Designing a minibinder against sulfur reduction protein DsrE

The target is sulfur reduction protein DsrE from Chloroflexota, or possibly one domain of it.

Target sequence: MESVLMLINSAPSSVNTQRAGQLARTLHEQGQAVSLFLLQDGVLAALKDEAALRDLPREIACYALSEDLTLRGFTPLKVREQVQVANYTRLVALFDQHTRVIGAL

Starting binder sequence: QEDLEEFLKIVEEELEKELEKLEKSGNPSKMDREMFMILLYLRKMLRKYLKRGEISEEEEEEVYEAFREYMELKEKYEKSQ

Co-folded model of the target and the binder:
């Protein structure tokens, strides 16, 4: 069974983030385990008031890079409960835990 | 295969150094993050190819080009010190 880690580094309103969400849903519907890792401007999709990516199945795990949240002035209190705040060490571990990585370099 | 194993070892050593730099920095530069991400992708690719036991010419070019990009960034970083 394939597991896919998707890196999202674009703002929630961007076409790239919309396409990433569509792909994540498609892969999940095909029976693949999908995780999202939000970094750079992508961390904005983790905020409580942000609608983007909310409609994805709950089985899709979502992480946000704490360093990028901090750089943009957000504390963990601003992050949705379903999103795990993670550091670079967690990102390295996620690369090891997934068979494929898709997304921004 | 022996060349790829040695290459992977080099990439893993460099990745550990870059990870340590990122975790110690309160505000890592864009260059530091780029070097880290390239190494992380390289490690992923090399581990996959070693597990599979073969590498195509295109895949080999991909890993060497990524490493060259990393080395160019590293040179720029060292000049900025």
């Amino acid at each position: 069974m394939e597991s896919v880690l998707m890196l999202i580094n674009s703002a929630p309103s961007s076409v790239n983030t919309q396409r990433a969400g569509q792909l994540a849903r498609t892969l999940h519907e095909q029976g693949q385990a999908v995780s999202l890792f939000l970094l750079q401007d992508g961390v904005l999709a983790a905020l409580k008031d942000e609608a983007a990516l909310r409609d994805l199945p709950r089985e899709i795990a979502c992480y946000a890079l704490s360093e990028d949240l901090t750089l943009r002035g957000f504390t963990p209190l601003k992050v949705r409960e379903q999103v795990q705040v993670a550091n670079y060490t967690r990102l390295v571990a996620l690369f090891d835990q997934h068979t494929r990585v898709i997304g921004a370099l | 295969q022996e060349d790829l194993e040695e290459f992977l070892k080099i990439v893993e050593e460099e990745l550990e150094k870059e990870l340590e730099k990122l975790e110690k920095s309160g505000n890592p530069s864009k260059m530091d993050r780029e070097m880290f991400m390239i190494l992380l992708y390289l490690r992923k690719m090399l581990r996959k190819y070693l597990k599979r036991g073969e590498i195509s010419e295109e895949e080999e070019e991909e890993v060497y080009e990524a490493f060259r990009e990393y080395m160019e960034l590293k040179e720029k970083y060292e000049k900025s010190q």

All structures and binding effects here are computed by a model rather than measured.

1. What happens when R33E reverses a charge in the binder's second helix? Predicted binding is essentially unchanged. Arg33 forms a salt bridge with the target's Asp68 and rests against its Tyr88. Glu33 brings a negative charge close to Asp68, but it keeps the Tyr88 contact and makes hydrogen bonds to Tyr88 and the target's Gln40. The new bonds may offset the lost attraction. The starting design remains the baseline.

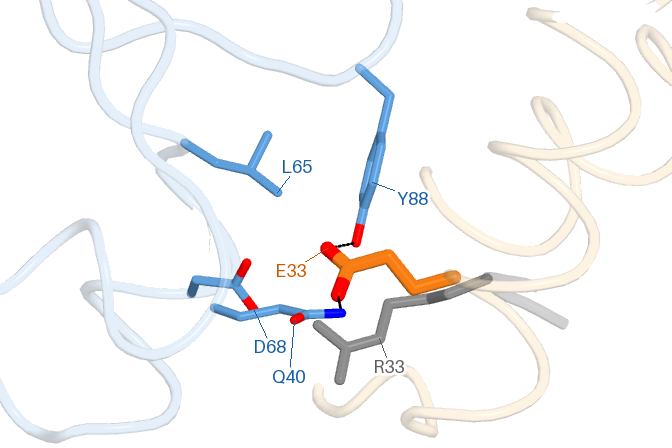
R33E beside the target's Gln40, Asp68 and Tyr88, with the old side chain in gray, the new one in orange and target residues in blue. In every panel, a dashed line is a polar contact in that particular model; the text follows the consensus of the predictions, so the two can differ.

2. How does L22F, which puts an aromatic ring in the binder's first helix, fare? The mutant is expected to be a weaker binder and is set aside. Phe22 lies against the target's Tyr88 just as Leu22 does, but the surroundings shift. The binder's Pro28 now meets Tyr88, and its Arg33 exchanges a packing contact with that residue for a hydrogen bond. The larger ring may disturb the fit around Tyr88, though the contacts show no obvious defect.

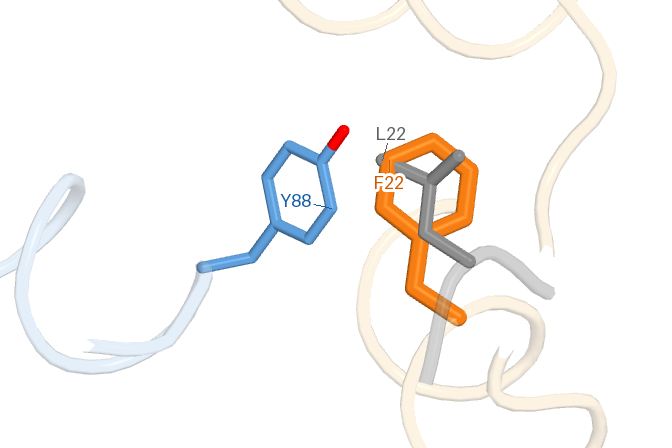
L22F next to the target's Tyr88.

3. What do E23Q, L40Y and Y41T do together? They are predicted to destabilize the complex severely, and the model cannot place the mutant reliably. In the baseline, Glu23 of the first helix hydrogen-bonds to the target's Thr89. In the second helix, Leu40 sits against the target's Leu91, Val92 and Phe95, while Tyr41 covers Leu7, Phe95, Val101 and Leu105 and bonds to the backbone of Gly103 and Ala104. Tyrosine may crowd the first hydrophobic patch and threonine may leave the second uncovered, but the blame cannot be divided. None of the edits is kept.

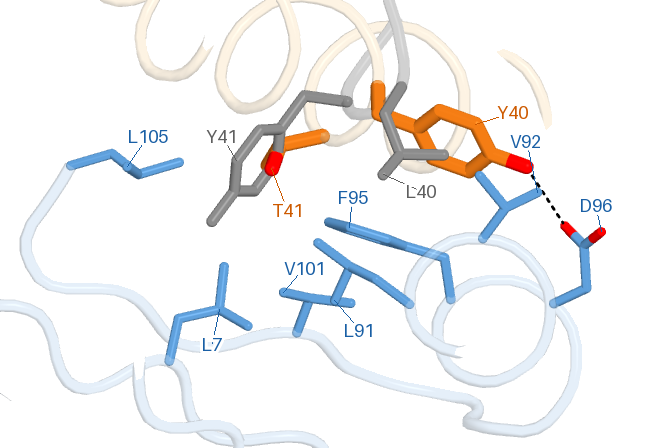
Y41T and L40Y among target residues including Leu7, Leu91, Val92, Phe95 and Val101.

4. What follows from F36D, in the binder's second helix? The predicted effect is strongly negative, and the edit is dropped. Phe36 lays its ring against the target's Tyr88 and Val92, whereas with Asp36 no dependable arrangement of the complex emerges. Aspartate is short, charged and costly to remove from water, so it is probably a poor partner for this largely nonpolar face of a target helix.

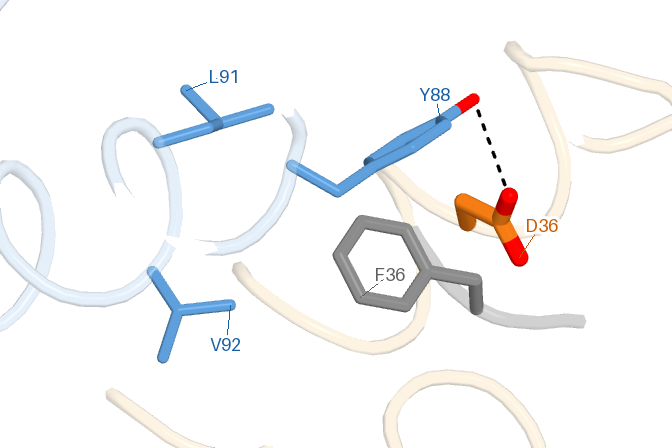
F36D facing the target's Tyr88, Leu91 and Val92.

5. Suppose the first helix takes L19V, L22K and E23V at once: what then? This mutant is far inferior by the score, so the baseline stands. Leu19 fits against the target's Tyr88 and Val92, but the shorter Val19 only grazes Thr89 and Val92. Lys22 still reaches Tyr88, while Val23 cannot make the hydrogen bond to Thr89. In the second helix, Met37 loses the target's Leu91 and Tyr41 loses Phe95 and Val101, although Lys44 picks up Arg100. Together, the edits seem to loosen the fit well beyond their own helix.

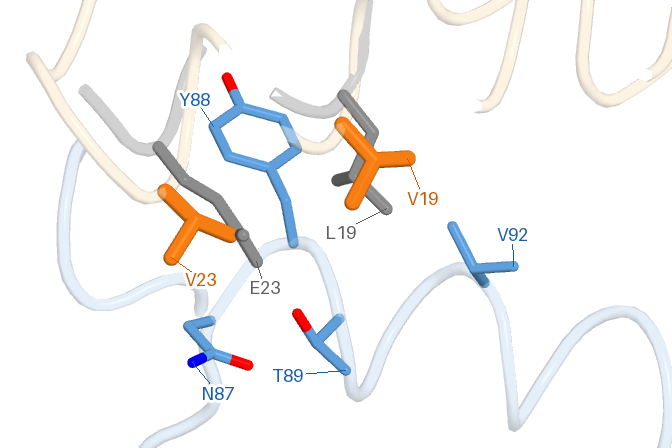
L19V and E23V near the target's Tyr88, Thr89 and Val92.

6. What is the result of combining F36R, L40F and R47M in the second helix? Predicted binding is greatly reduced, and the edits are discarded. The model settles on no trustworthy complex, so only the old contacts can guide us. Arginine puts a charge where Phe36 meets the target's Tyr88 and Val92. Phenylalanine adds bulk where Leu40 meets Leu91, Val92 and Phe95. Methionine cannot form the salt bridge that Arg47 makes with the target's Asp96. Any or all of these could contribute.

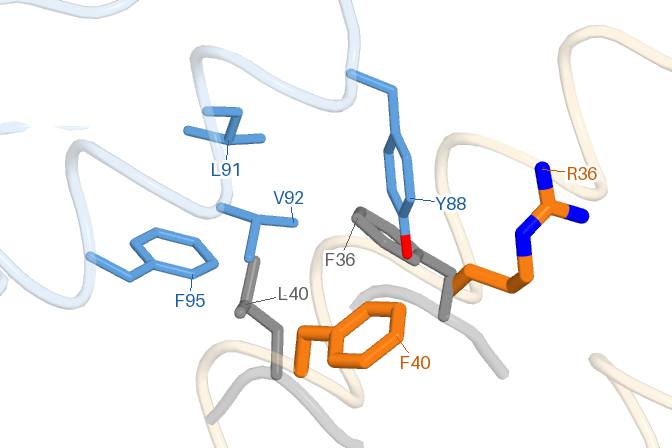
L40F and F36R opposite the target's Tyr88, Leu91, Val92 and Phe95.

7. What do R33Q and M37I in the second helix do alongside E69R in the third? The mutant is expected to be a stronger binder and becomes the baseline, carrying all three edits. Gln33 gives up arginine's salt bridge but hydrogen-bonds to the target's Gln40, Asp68 and Tyr88, as suits an amide that can both donate and accept. Where Met37 lies against the target's Leu91, Ile37 lightly brushes Leu7, Leu39, Phe95, Ala104 and Leu105. Binder position 69 has no lasting contact before or after. The binder's Lys30 also gains a contact with Gln40, while its Lys44 stops resting on Phe95. The new polar network is a plausible cause, but no edit can be credited alone.

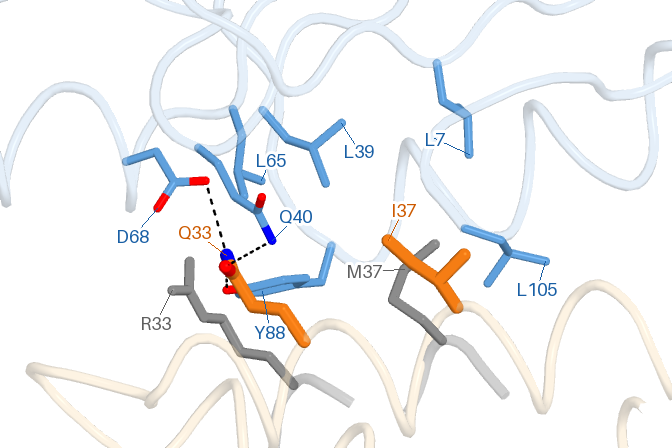
R33Q and M37I with target residues including Leu39, Gln40, Asp68, Tyr88 and Leu105.

8. What comes of E34D, which shortens an acidic side chain in the second helix by one carbon? Predicted binding is improved, and this mutant is the new baseline. Glu34 has no persistent partner on the target, whereas Asp34 hydrogen-bonds to Gln40, in a target loop. The binder's Ile37 also settles against the target's Leu7 and Leu39. The shorter side chain may hold its carboxylate at a better distance for the bond, letting the neighboring hydrophobic surfaces close up.

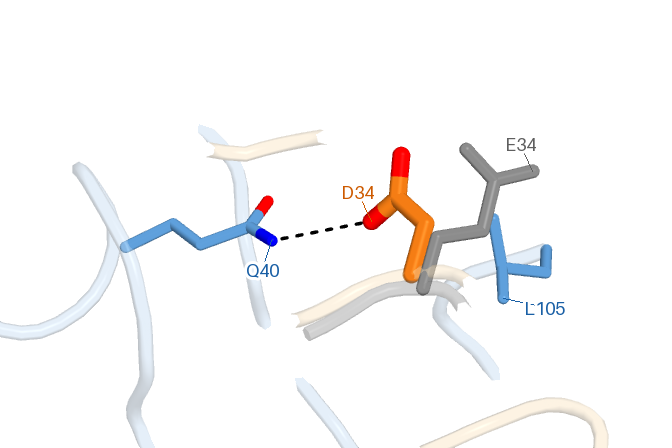
E34D near the target's Gln40 and Leu105.

9. How does the complex respond to Y41R, in the second helix? The predicted effect is negative, so Tyr41 stays. In this baseline, tyrosine lies against the target's Leu7, Phe95 and Val101 and bonds to the backbone of Gly103. Arg41 keeps Phe95 and bonds to the backbone of Val101, Gly103, Ala104 and Leu105, but it loses the packing with Leu7 and Val101. The binder's Ile37 loses Leu7 too. Extra hydrogen bonds apparently do not repay the loss of a ring that fills this hydrophobic site.

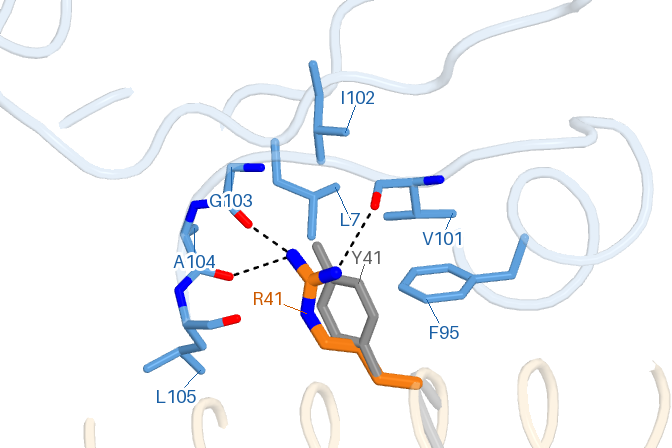
Y41R with the target's Leu7, Phe95 and the stretch from Val101 to Leu105.

10. What about L15A, which trims a side chain in the first helix? The mutant is about level with the baseline by the score and is not adopted. Neither Leu15 nor Ala15 stays in contact with the target, and alanine is comfortable in a helix, which may explain the indifference. This says little about whether the binder on its own would fold equally well.

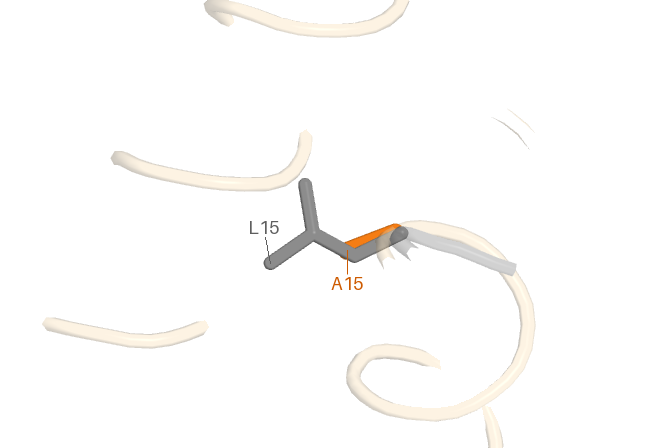
L15A, with no target residue close enough to be drawn.

11. And what does I55A do, in a loop of the binder? It leaves predicted binding much as it is, and the baseline keeps Ile55. Neither side chain engages the target consistently, so removing the branched hydrophobic group takes nothing evident from the interface.

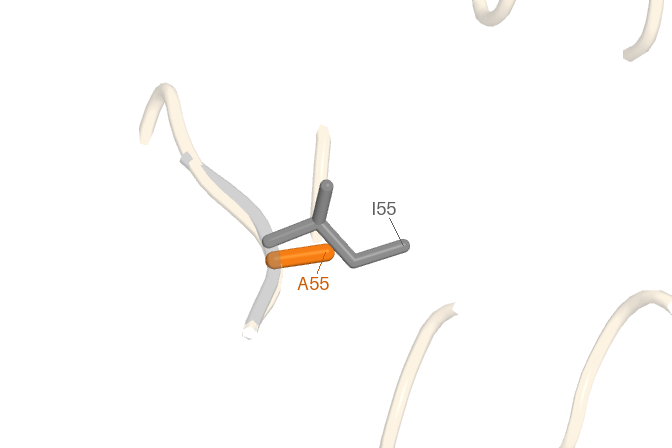
I55A, with no target residue within drawing range.

12. What happens with F36V, which puts a smaller hydrophobic residue in the second helix? The edit is predicted to destabilize the complex and is not kept. Val36 fails to maintain the contacts that Phe36 makes with the target's Tyr88 and Val92. The hydrogen bonds from the binder's Glu23 to Thr89 and from its Gln33 to Gln40 also disappear. Taken with the aspartate mutant, this suggests that the position needs reach as well as nonpolar character.

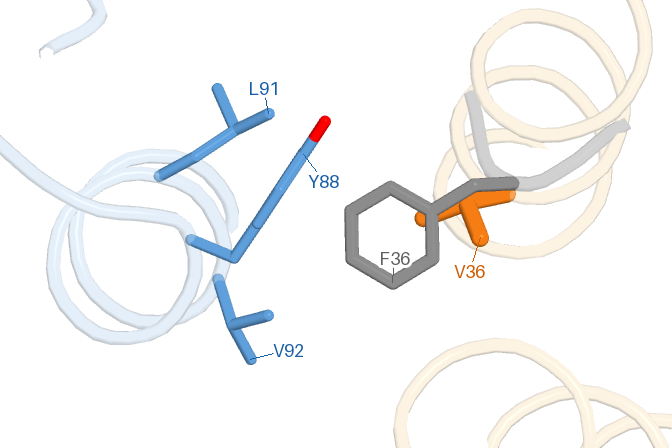
F36V across from the target's Tyr88, Leu91 and Val92.

13. What is the effect of K30D, a charge reversal early in the second helix? Predicted binding hardly moves, and the baseline is retained. Asp30 leans against the target's Gln40 as Lys30 does, and the binder's Ile37 slips away from Leu7 at no clear cost. Since glutamine is uncharged and neither residue forms a salt bridge here, the sign of the charge probably matters little.

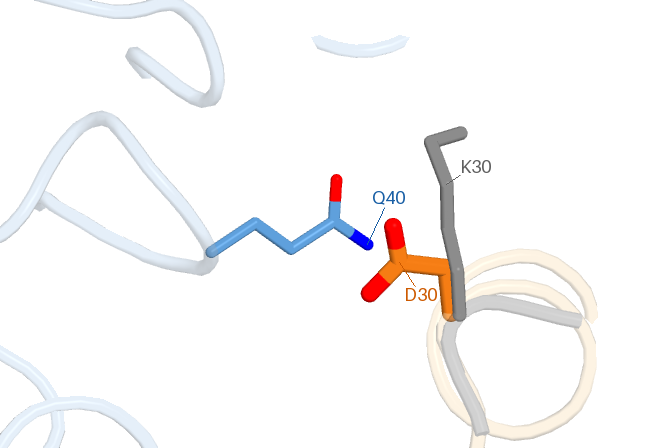
K30D beside the target's Gln40.

14. How do K30Y, D34F and I37W, all aromatic edits along the second helix, turn out? The mutant is expected to be a much weaker binder and is rejected. Its position on the target is too uncertain to read new contacts from. Phenylalanine cannot reproduce the hydrogen bond from Asp34 to the target's Gln40, and tyrosine replaces Lys30 beside that same residue. Tryptophan is far larger than Ile37, which nestles against the target's Leu7, Leu39 and Leu105. Crowding is a reasonable guess, though the effects cannot be separated.

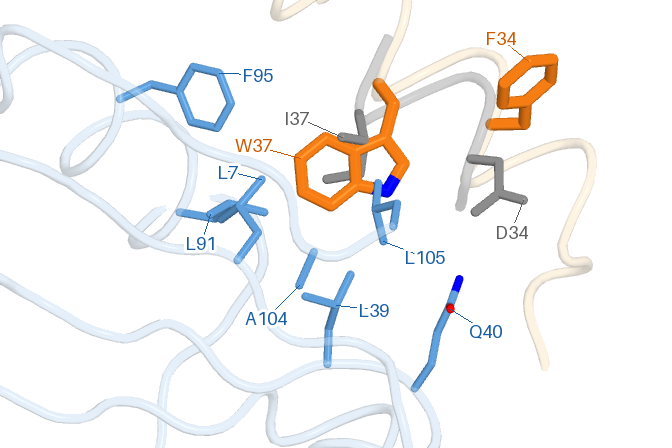
I37W and D34F with target residues including Leu7, Leu39, Gln40 and Leu105.

15. What do L19F and E23Q in the first helix yield together with K30N in the second? Predicted binding is about unchanged, so the edits are not carried forward. Phe19 keeps leucine's contact with the target's Tyr88 and adds Thr89. Gln23 only skims Thr89, without the hydrogen bond of Glu23. Asn30 still meets the target's Gln40, and the binder's Ile37 loses Leu7. Gains and losses may cancel, but the bond to Thr89 looks dispensable in this combination.

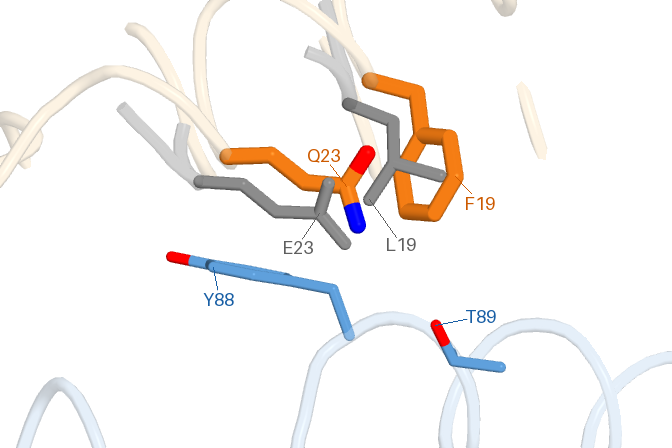
L19F and E23Q near the target's Tyr88 and Thr89.

16. What does R43Y, further along the second helix, bring? The mutant is inferior by the score, and Arg43 is retained. Arginine forms a salt bridge with the target's Asp96, while the neutral Tyr43 finds no stable partner. The binder's Gln33 also loses its bond to Gln40, and its Phe36 loses Val92. The charge pair may help seat the whole helix.

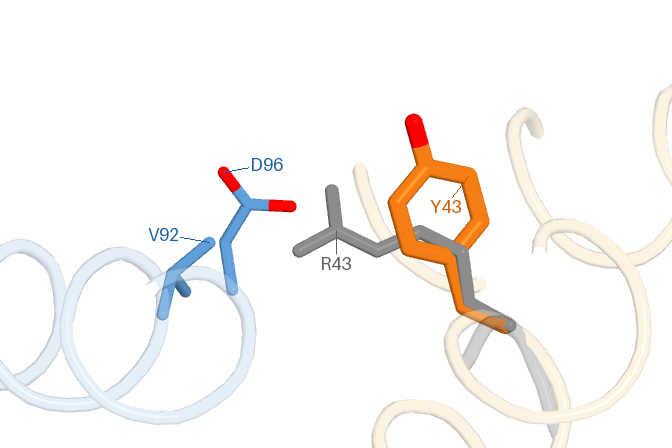
R43Y close to the target's Val92 and Asp96.

17. What happens when Y41M puts a flexible, nonpolar side chain in the second helix? Predicted binding is reduced, and the baseline holds. Met41 preserves tyrosine's contacts with the target's Phe95 and Val101, but it misses Leu7 and has no hydroxyl for the backbone of Gly103. Arginine at this position offers hydrogen bonds with less packing, and methionine offers packing without the bond. Tyrosine probably suits the site because it supplies both.

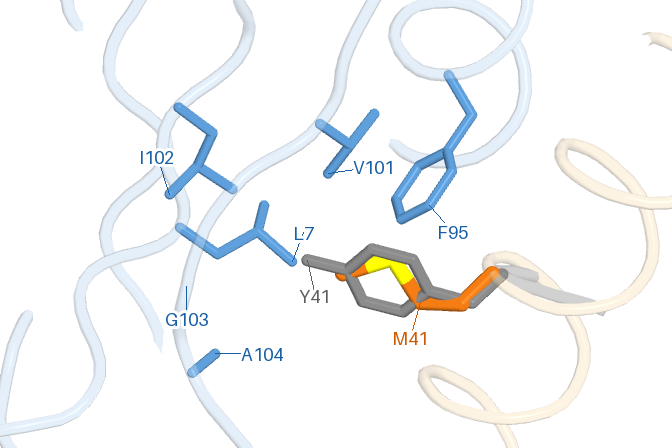
Y41M with target residues including Leu7, Phe95, Val101 and Gly103.

The best design overall is mutant 8, which carries R33Q, E34D, M37I and E69R. It is far superior to the starting design by the score, and its interface is modelled with confidence.

Final binder sequence: QEDLEEFLKIVEEELEKELEKLEKSGNPSKMDQDMFIILLYLRKMLRKYLKRGEISEEEEEEVYEAFRRYMELKEKYEKSQ

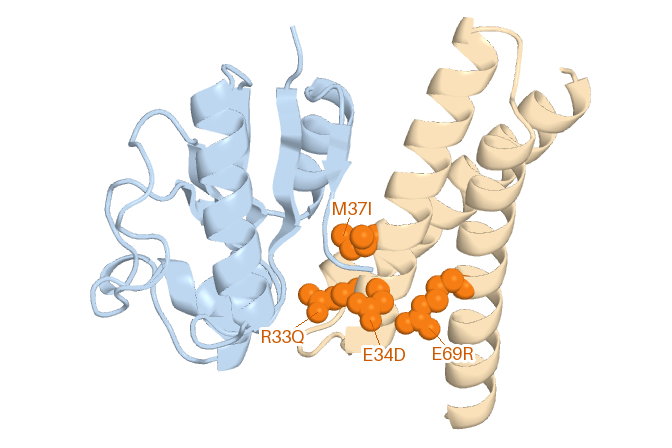
The whole final complex, with the target in pale blue, the binder in pale orange and the side chains that differ from the start as orange spheres.

What, then, does this target want? The predictions favor a helix that presents well-fitted hydrophobic side chains, with polar partners at either end. Binder position 36 favors a large nonpolar ring against the target's Tyr88 and Val92. Position 41 favors tyrosine, which covers the target's Leu7, Phe95 and Val101 while bonding to the Gly103 backbone. The binder's Leu40 meets Leu91, Val92 and Phe95, its Ile37 meets Leu7, Leu39 and Leu105, and its Ile38 adds to the Leu105 contact. Positions 37 and 40 are never edited alone, so their size preferences are less certain. From the first helix, Leu19 and Leu22 support the contact with Tyr88, with leucine preferred to phenylalanine at 22.

At one end, the predictions favor hydrogen-bonding side chains: aspartate at binder position 34 for the target's Gln40, and, with less direct evidence, glutamine at 33 for Gln40, Asp68 and Tyr88. At the other, they favor arginine at 43 opposite the target's Asp96. The binder's Arg47 also pairs with Asp96, and its Lys44 bonds to the backbone of Phe95 and His98. Binder positions 15 and 55 tolerate alanine, and 30 accepts either charge. The predictions argue against shrinking or charging position 36, replacing Tyr41, giving up the Arg43 salt bridge, or loading positions 30, 34 and 37 with aromatic rings all at once.